How does a small protein grip a surface that mixes aromatic rings with positive charge? This site on a DUF488 domain-containing protein from Hymenobacter presents tryptophan, tyrosine and arginine on loops, beside a helical stretch bearing lysine and arginine. Covering such a surface means displacing water from nonpolar and charged groups alike.

The target sequence is: MKSASTASIFSCGYQLRTLPSFIEHLKQANVKVVLDVRETPWSYRPGFSAKPLREGLAAEGIGYEHARYAGNPKTIRKQADSHQHCLELYADHLEQYPDIVTQFDQWIQPHLAQQTNVCLLCYERHPADCHRAYLLYRWQTITGHDVSIIHLDPEGAPRFTSQDLTAVQALVCA

The starting design, a 63-residue minibinder, is: MSSPADLVKEFVKKLVDRLLAAGLVDPDFGDRVFHAVRDSDSEEEVVQKFMEVMREEIERRRQ

Here is the predicted structure of the unmutated complex.
């Protein structure tokens, strides 16, 4: 039953962040679980590789889950001539492999049912520079979920609006 | 299994680790290197991408 949910789905890139500031912003947004959508959940930035991230979040009562299938695959990245071309290929990839969105929906559903705020995590600061926005809007288009999607900036407040993501929506919402 | 490109990527990673430990670069530099080289299939491309990031970092510091 997909009756009205008060939960929100947040998204965030760790670029320009420290782990303490990330956690502070998650708490301000009442996020209970981080959903790591990196193909390879590794970083030189302290606290953002999978193991230390899980441990740091757990110390603050925040869950951590990772799904490799939700990442931007190497095969797509290798085909691209530019970063923007890579994102366009990723949008096509979501259309070619609808099981990605199906698996993502299965991943997100328990959290929505429990009215739990979650935050997708990848690298790039701007959601339009990252596959996470493409995945989220394609998922919302396919499933018809009326859930609020909120993209966080390093300063914690929502800084990115639907206007900032018009190009993303044009590629995955048609 | 280990390609020549993979061996050069491993060498680059060790070099970045040393630069980080010495305080000569920051984690953002390290992540820029990681993203620049991770999909390269040849030794030359790995070196070229790493050198591009290194040049950018040197220029950033002069400003």
């Amino acid at each position: 039953m997909k009756s009205a949910s008060t939960a929100s789905i947040f998204s965030c890139g760790y670029q320009l962040r420290t782990l303490p500031s990330f956690i502070e912003h998650l708490k301000q947004a009442n996020v209970k679980v981080v959903l790591d959508v990196r193909e390879t959940p590794w970083s030189y930035r302290p606290g953002f590789s999978a193991k230390p991230l899980r441990e740091g979040l757990a110390a603050e009562g925040i869950g951590y889950e990772h799904a490799r299938y939700a990442g931007n695959p190497k095969t797509i990245r290798k085909q691209a001539d530019s970063h923007q071309h890579c994102l366009e290929l990723y949008a096509d990839h979501l259309e070619q492999y609808p099981d990605i969105v199906t698996q993502f929906d299965q991943w997100i559903q328990p959290h929505l049912a429990q009215q739990t705020n979650v935050c997708l995590l990848c690298y790039e600061r701007h959601p339009a520079d990252c596959h996470r926005a493409y995945l989220l809007y394609r998922w919302q288009t396919i499933t018809g979920h009326d859930v609020s999607i909120i993209h966080l900036d390093p300063e914690g407040a929502p800084r990115f609006t639907s206007q900032d993501l018009t190009a993303v929506q044009a590629l995955v919402c048609a | 299994m280990s390609s020549p490109a993979d061996l050069v990527k491993e060498f680059v990673k060790k070099l970045v680790d040393r630069l980080l430990a010495a305080g000569l670069v920051d984690p953002d530099f390290g992540d820029r290197v990681f993203h620049a080289v991770r999909d390269s299939d040849s030794e030359e491309e790995v070196v070229q991408k790493f050198m591009e990031v290194m040049r950018e970092e040197i220029e950033r510091r002069r400003q």

All structures and outcomes here are computational predictions, and none has been tested in the laboratory.

At the start, binder K13, V16 and L20 in helix 1 meet target Y44. Helix 2 lays P27, D31, F34 and H35 against the target's loops, while binder R38 and the loop residues D39 and D41 face target R77 and K78. Each mutant is made from the current lead, initially this design, and compared with it. Substitutions always refer to the binder and are carried forward only when they improve the prediction.

What happens with D39P, in the loop after helix 2?

Computed binding goes down sharply. The aspartate forms a salt bridge with target R77 and rests against R77 and K78, whereas the mutant cannot be placed reliably on the target. Proline removes the charge and restricts the backbone, and either could be responsible.

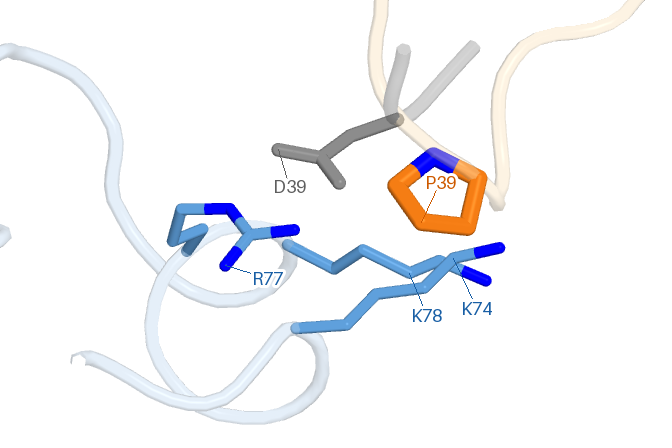
D39P overlaid on the earlier pose near target K74, R77 and K78, with the old side chain gray, the new one orange and target residues blue. These views use one predicted model apiece and draw its polar contacts as dashes; the text follows the consensus of the predictions, so the two can differ.

How does valine fare at that position, in D39V?

It is predicted to be harmful. Aspartate pairs with target R77, but with valine there is no dependable binding arrangement. Valine constrains the backbone less than proline, which suggests that losing the carboxylate is itself costly.

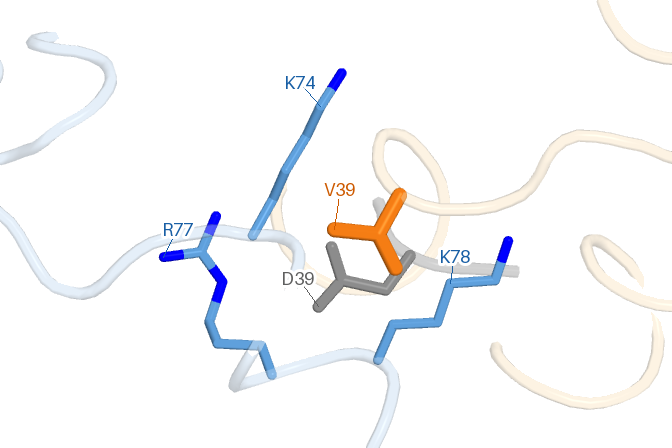
D39V beside target K74, R77 and K78.

What does R38Q do at the end of helix 2?

Computed binding is about the same, and the current lead stays. Binder R38 lies against target R77 despite their like charges. Glutamine hydrogen-bonds to R77 instead, and binder D28 gains contact with target L16, but this apparently friendlier chemistry brings no clear benefit.

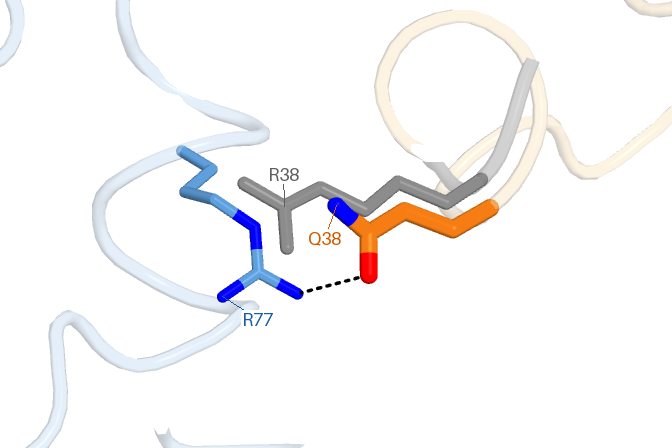
R38Q beside target R77.

What if helix 2 takes an aromatic ring through D31F?

The substitution is predicted to be very harmful. Binder D31 sits against target S43, Y44 and Y123, hydrogen-bonding to S43 and the backbone of Y44. Phenylalanine's ring cannot make those bonds and needs more room, which may be why no convincing complex emerges.

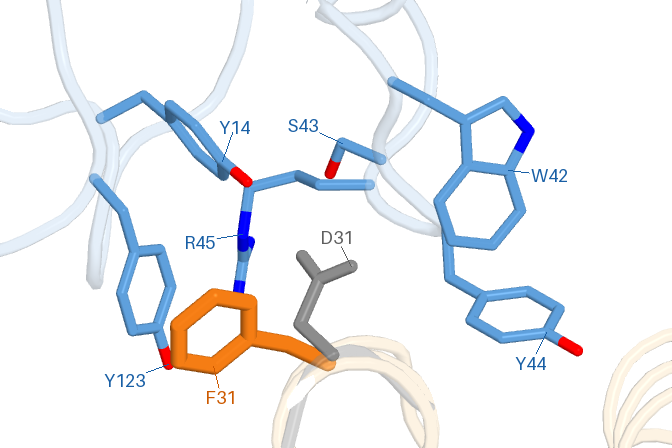
D31F overlaid on the earlier pose, with target S43, Y44, R45 and Y123.

What comes of pairing K13L in helix 1 with D39Y in the loop?

Computed binding goes down. In the current lead, binder K13 has a backbone hydrogen bond with target Y44 and binder D39 pairs with target R77; the mutant's position is too uncertain to assign contacts. Earlier mutants cast suspicion on the loss of D39, but the two effects cannot be separated here.

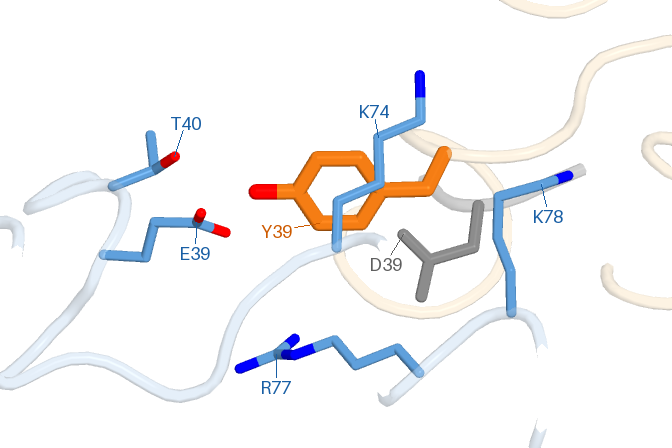
D39Y near target T40, K74, R77 and K78.

How do R38P and V53E behave together?

The pair is predicted to be harmful. Binder R38 touches target R77, while V53 in binder helix 3 has no regular target partner, and the mutant settles into no trustworthy pose. Proline may distort the end of helix 2, or glutamate may disturb the binder's own packing.

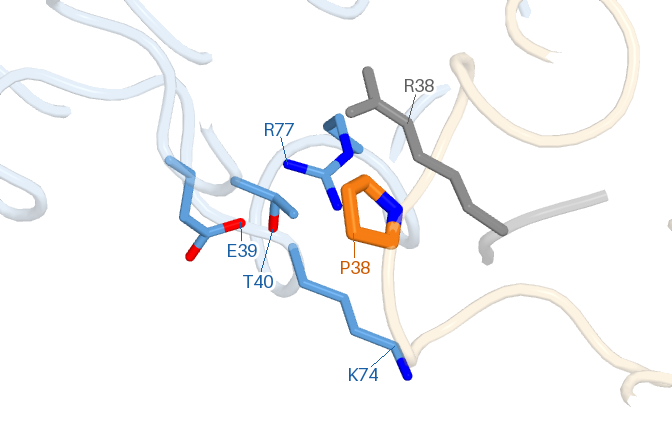
R38P overlaid on the earlier pose, with target E39, T40, K74 and R77.

What does leucine do in helix 2, as D31L?

Computed binding goes down steeply. The aspartate's hydrogen bonds to target S43 and Y44 give way to an uncertain placement. Leucine is closer to aspartate in size and branching than phenylalanine is, so lost polar bonding seems a likelier explanation than bulk alone.

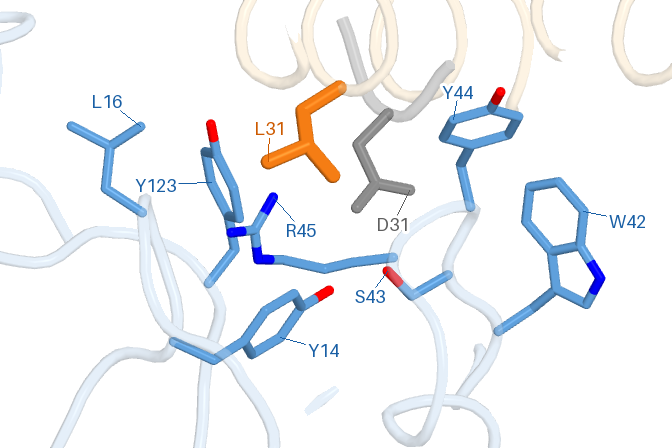
D31L among target W42, S43, Y44, R45 and Y123.

What is the effect of V37L, further along helix 2?

It is predicted to be helpful, and this mutant becomes the current lead. Neither valine nor leucine holds a consistent contact with the target. Elsewhere, binder F34 reaches target Y44 and binder E45 forms a salt bridge with target K78. Binder K13 and P27 lose their contacts with Y44, and binder D39 no longer rests on K78. The larger side chain may adjust how the helices sit together, though the contacts offer no direct explanation.

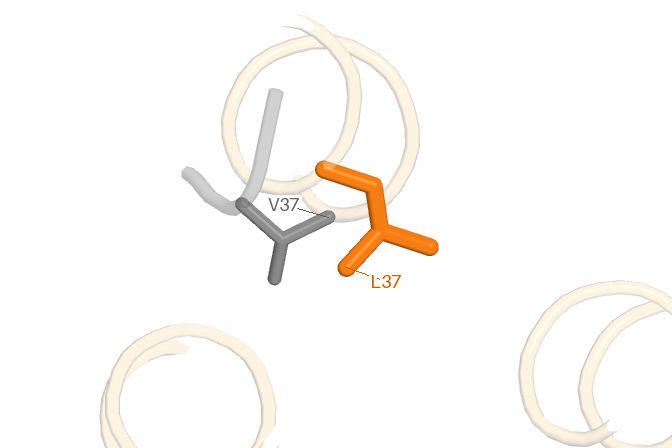
V37L, with no target residue close enough to be drawn.

How does the design respond to R38M?

The substitution is predicted to be harmless but no real gain, so arginine stays. Methionine trades the contact with target R77 for a backbone hydrogen bond with target K74, and binder P27 gains target Y44 while losing P46. As with glutamine, removing the like charge seems to matter little.

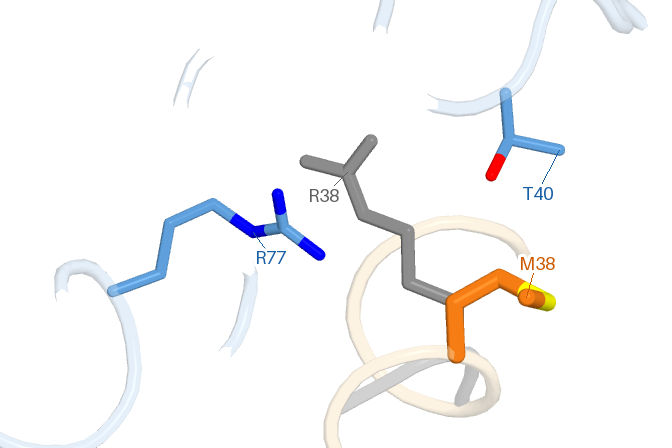
R38M beside target T40 and R77.

What about D17L in helix 1?

Computed binding goes up, and D17L joins V37L in the current lead. Aspartate only grazes target Y44, whereas leucine lies against it. Binder K13 also settles onto target W42 and Y44, and binder D39 reaches target K74, although binder D31 loses its packing against Y44. A nonpolar side chain probably covers the tyrosine ring better than a carboxylate, which is costly to strip of water.

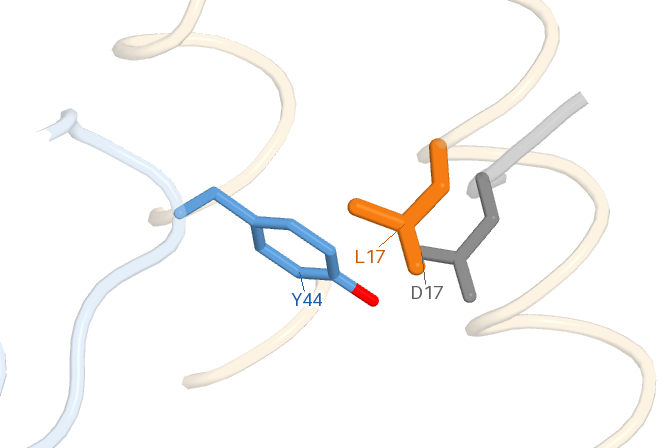
D17L beside target Y44.

What happens when K13Q is combined with R38Y?

Together they are predicted to be very harmful. Binder K13 lies across target W42 and Y44, but glutamine scarcely reaches Y44. Tyrosine at 38 leaves target R77 for T40 and K74, making a hydrogen bond with each. Binder P27, H35 and D39 lose contacts with target P46, Y123 and K74, respectively. This mutant alone cannot show which substitution is responsible.

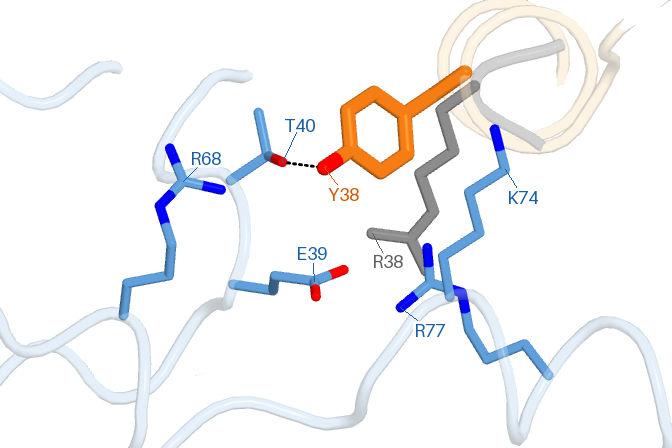
R38Y in the double mutant, with target T40, R68, K74 and R77.

And R38Y by itself?

Computed binding again goes far down, so K13Q is not needed for a large loss. In place of arginine's contact with target R77, tyrosine hydrogen-bonds to target T40 and R68 and lies against K74, with a backbone hydrogen bond there too. Meanwhile binder K13 loses target W42 and Y44, and binder P27 loses target P46. Since flexible glutamine and methionine are tolerated, the rigid ring may gain its local contacts by shifting the rest of the interface.

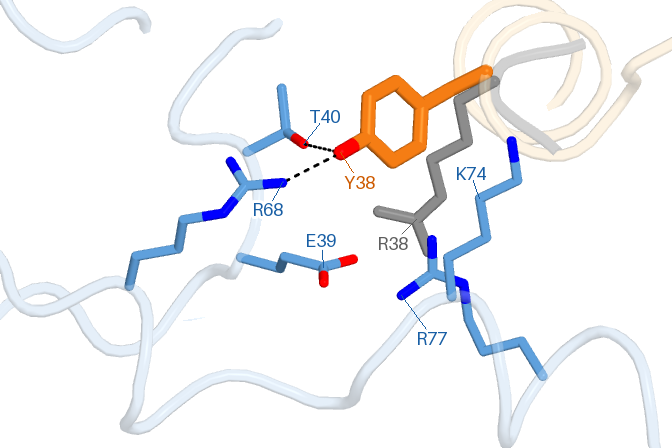
R38Y alone, with target T40, R68, K74 and R77.

What do F34Y in helix 2 and Q48I in helix 3 do together?

They are predicted to be helpful, and both enter the current lead. Binder F34 touches target T40, W42 and Y44, and tyrosine keeps the two aromatic partners. Position 48 has no persistent target contact before or after. Binder D31 leaves target S43, gaining a salt bridge with target R45 and a hydrogen bond to Y123, while binder D28 loses its own bond to Y123. The gain might come from this rearrangement or from better packing within the binder, and neither substitution can be credited alone.

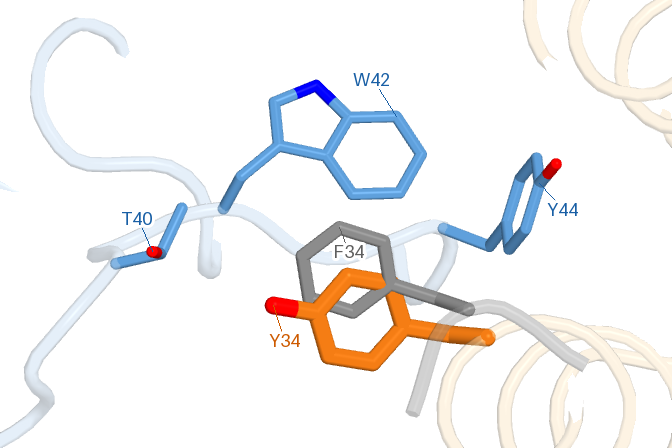
F34Y beside target T40, W42 and Y44.

How does a mutant with both L17Y and D39E fare?

Its computed binding goes down greatly. In the current lead, binder L17 covers target Y44, while binder D39 touches target K74, pairs with R77 and has a backbone hydrogen bond with K78. The mutant yields no reliable complex. Glutamate keeps the charge but adds length, and tyrosine adds bulk, so either could spoil the fit.

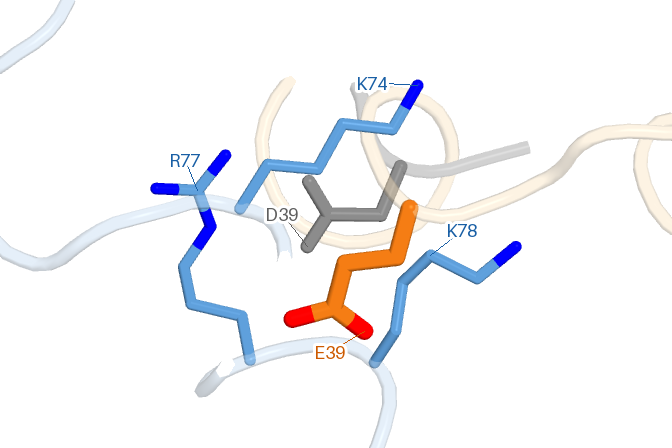
D39E beside target K74, R77 and K78.

What if that loop side chain is shortened, with D39A?

This is predicted to be very harmful. The aspartate engages target K74, R77 and K78, but with alanine the binder's placement becomes doubtful. Alanine is unlikely to crowd anything, which strengthens the inference that the carboxylate matters beside this positive patch.

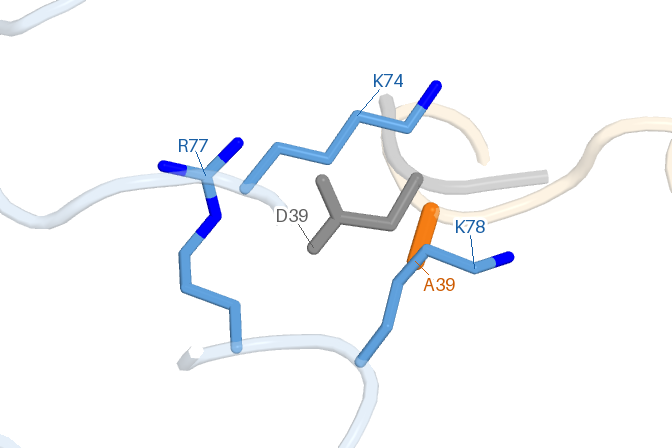
D39A overlaid on the earlier pose, with target K74, R77 and K78.

What does D28E do near the start of helix 2?

Computed binding goes down. Both acids form a salt bridge with target R45, and glutamate also touches target L16, so the contacts do not explain the loss. The longer side chain may cost more to hold in place.

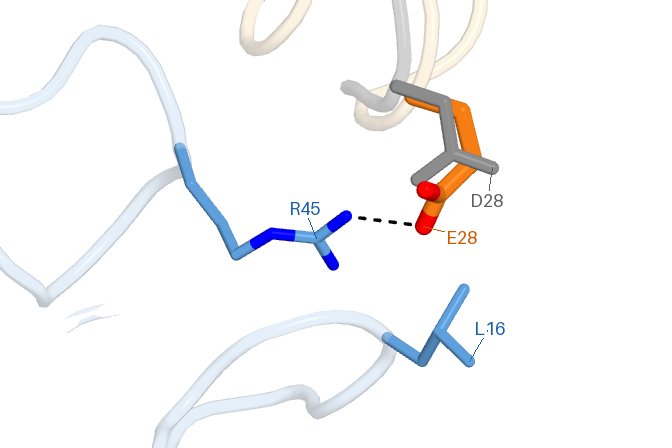
D28E beside target L16 and R45.

What follows from D41Q in the binder's loop?

Computed binding goes down by a wide margin. Binder D41 forms salt bridges with both target K74 and K78, whereas glutamine merely rests against K78. The backbone hydrogen bond between binder D39 and target K78 also disappears. A neutral amide appears unable to replace a charge shared by two lysines.

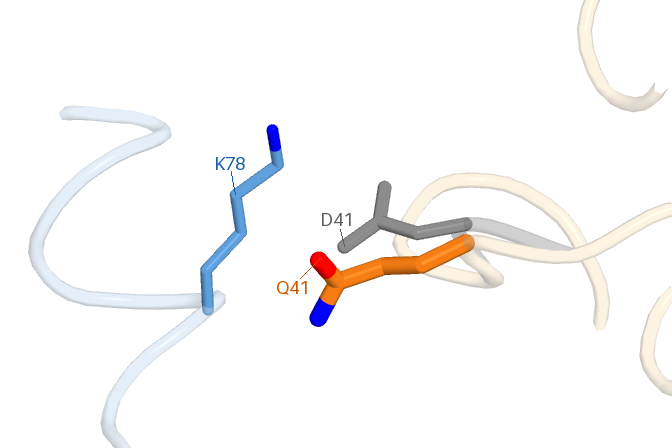
D41Q beside target K78, with the earlier binder overlaid on the new pose.

How does proline behave at position 28, in D28P?

It is predicted to be very harmful. The aspartate's salt bridge with target R45 is gone, and proline only brushes target L16 and R45. Binder L20 loses target Y44 and binder P27 loses R45. Binder D39 gains contact with target K78 and binder K9 moves away from target K74, evidently without compensating. Both the missing charge and a changed backbone may contribute.

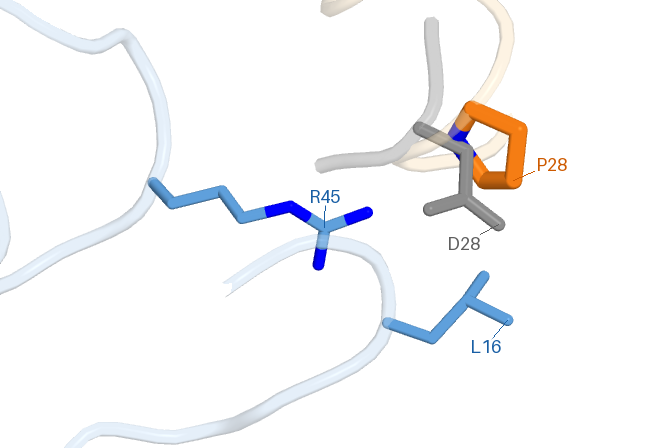
D28P beside target L16 and R45.

What happens when D31R reverses a charge in helix 2?

Computed binding goes down sharply. Binder D31 now pairs with target R45 and hydrogen-bonds to target Y123, and the arginine mutant has no well-defined place on the target. Repulsion from R45 is plausible, but phenylalanine and leucine also do poorly here, so the common cause is probably the loss of a small acidic group.

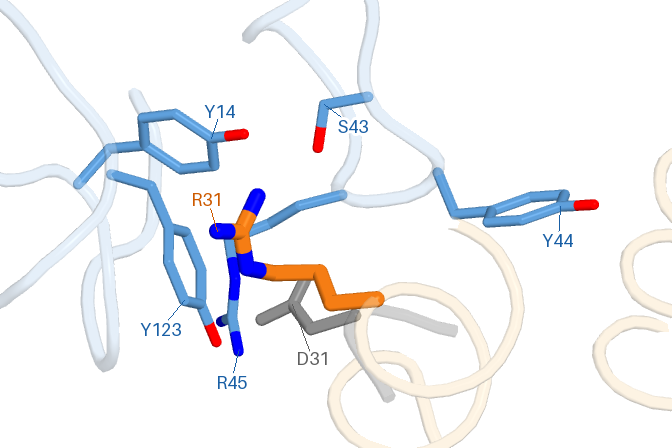
D31R overlaid on the earlier pose, with target S43, Y44, R45 and Y123.

Which design comes out best overall?

It is the one carrying D17L, F34Y, V37L and Q48I. Its computed binding is far better than that of the starting design, and its interface is predicted with confidence.

Its sequence is: MSSPADLVKEFVKKLVLRLLAAGLVDPDFGDRVYHALRDSDSEEEVVIKFMEVMREEIERRRQ

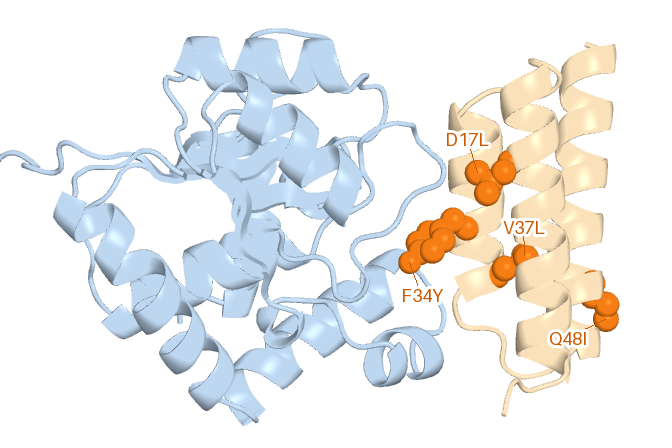
The whole final complex, with the target pale blue, the binder pale orange and the side chains that differ from the start as orange spheres.

What does this target want from a binder?

The predictions favor nonpolar cover for target W42 and Y44. Binder V16, L17, L20 and V33 surround Y44, while K13 and Y34 touch both rings. Leucine at 17 is the clearest direct gain. Leucine at 37 helps without a steady target contact, and Y34 and I48 are supported only as a pair.

Around that aromatic patch, the predictions favor aspartates facing the positive charges: binder D28 and D31 at target R45, binder D39 at target R77, and binder D41 between target K74 and K78. Every mutant that replaces one of these four does worse, even with glutamate at 28. Binder position 38 accepts arginine, glutamine or methionine, so its like charge needs no repair. The changes to avoid are tyrosine at 38, proline at 28 or 39 and possibly at 38, and any removal or reversal of those four negative charges.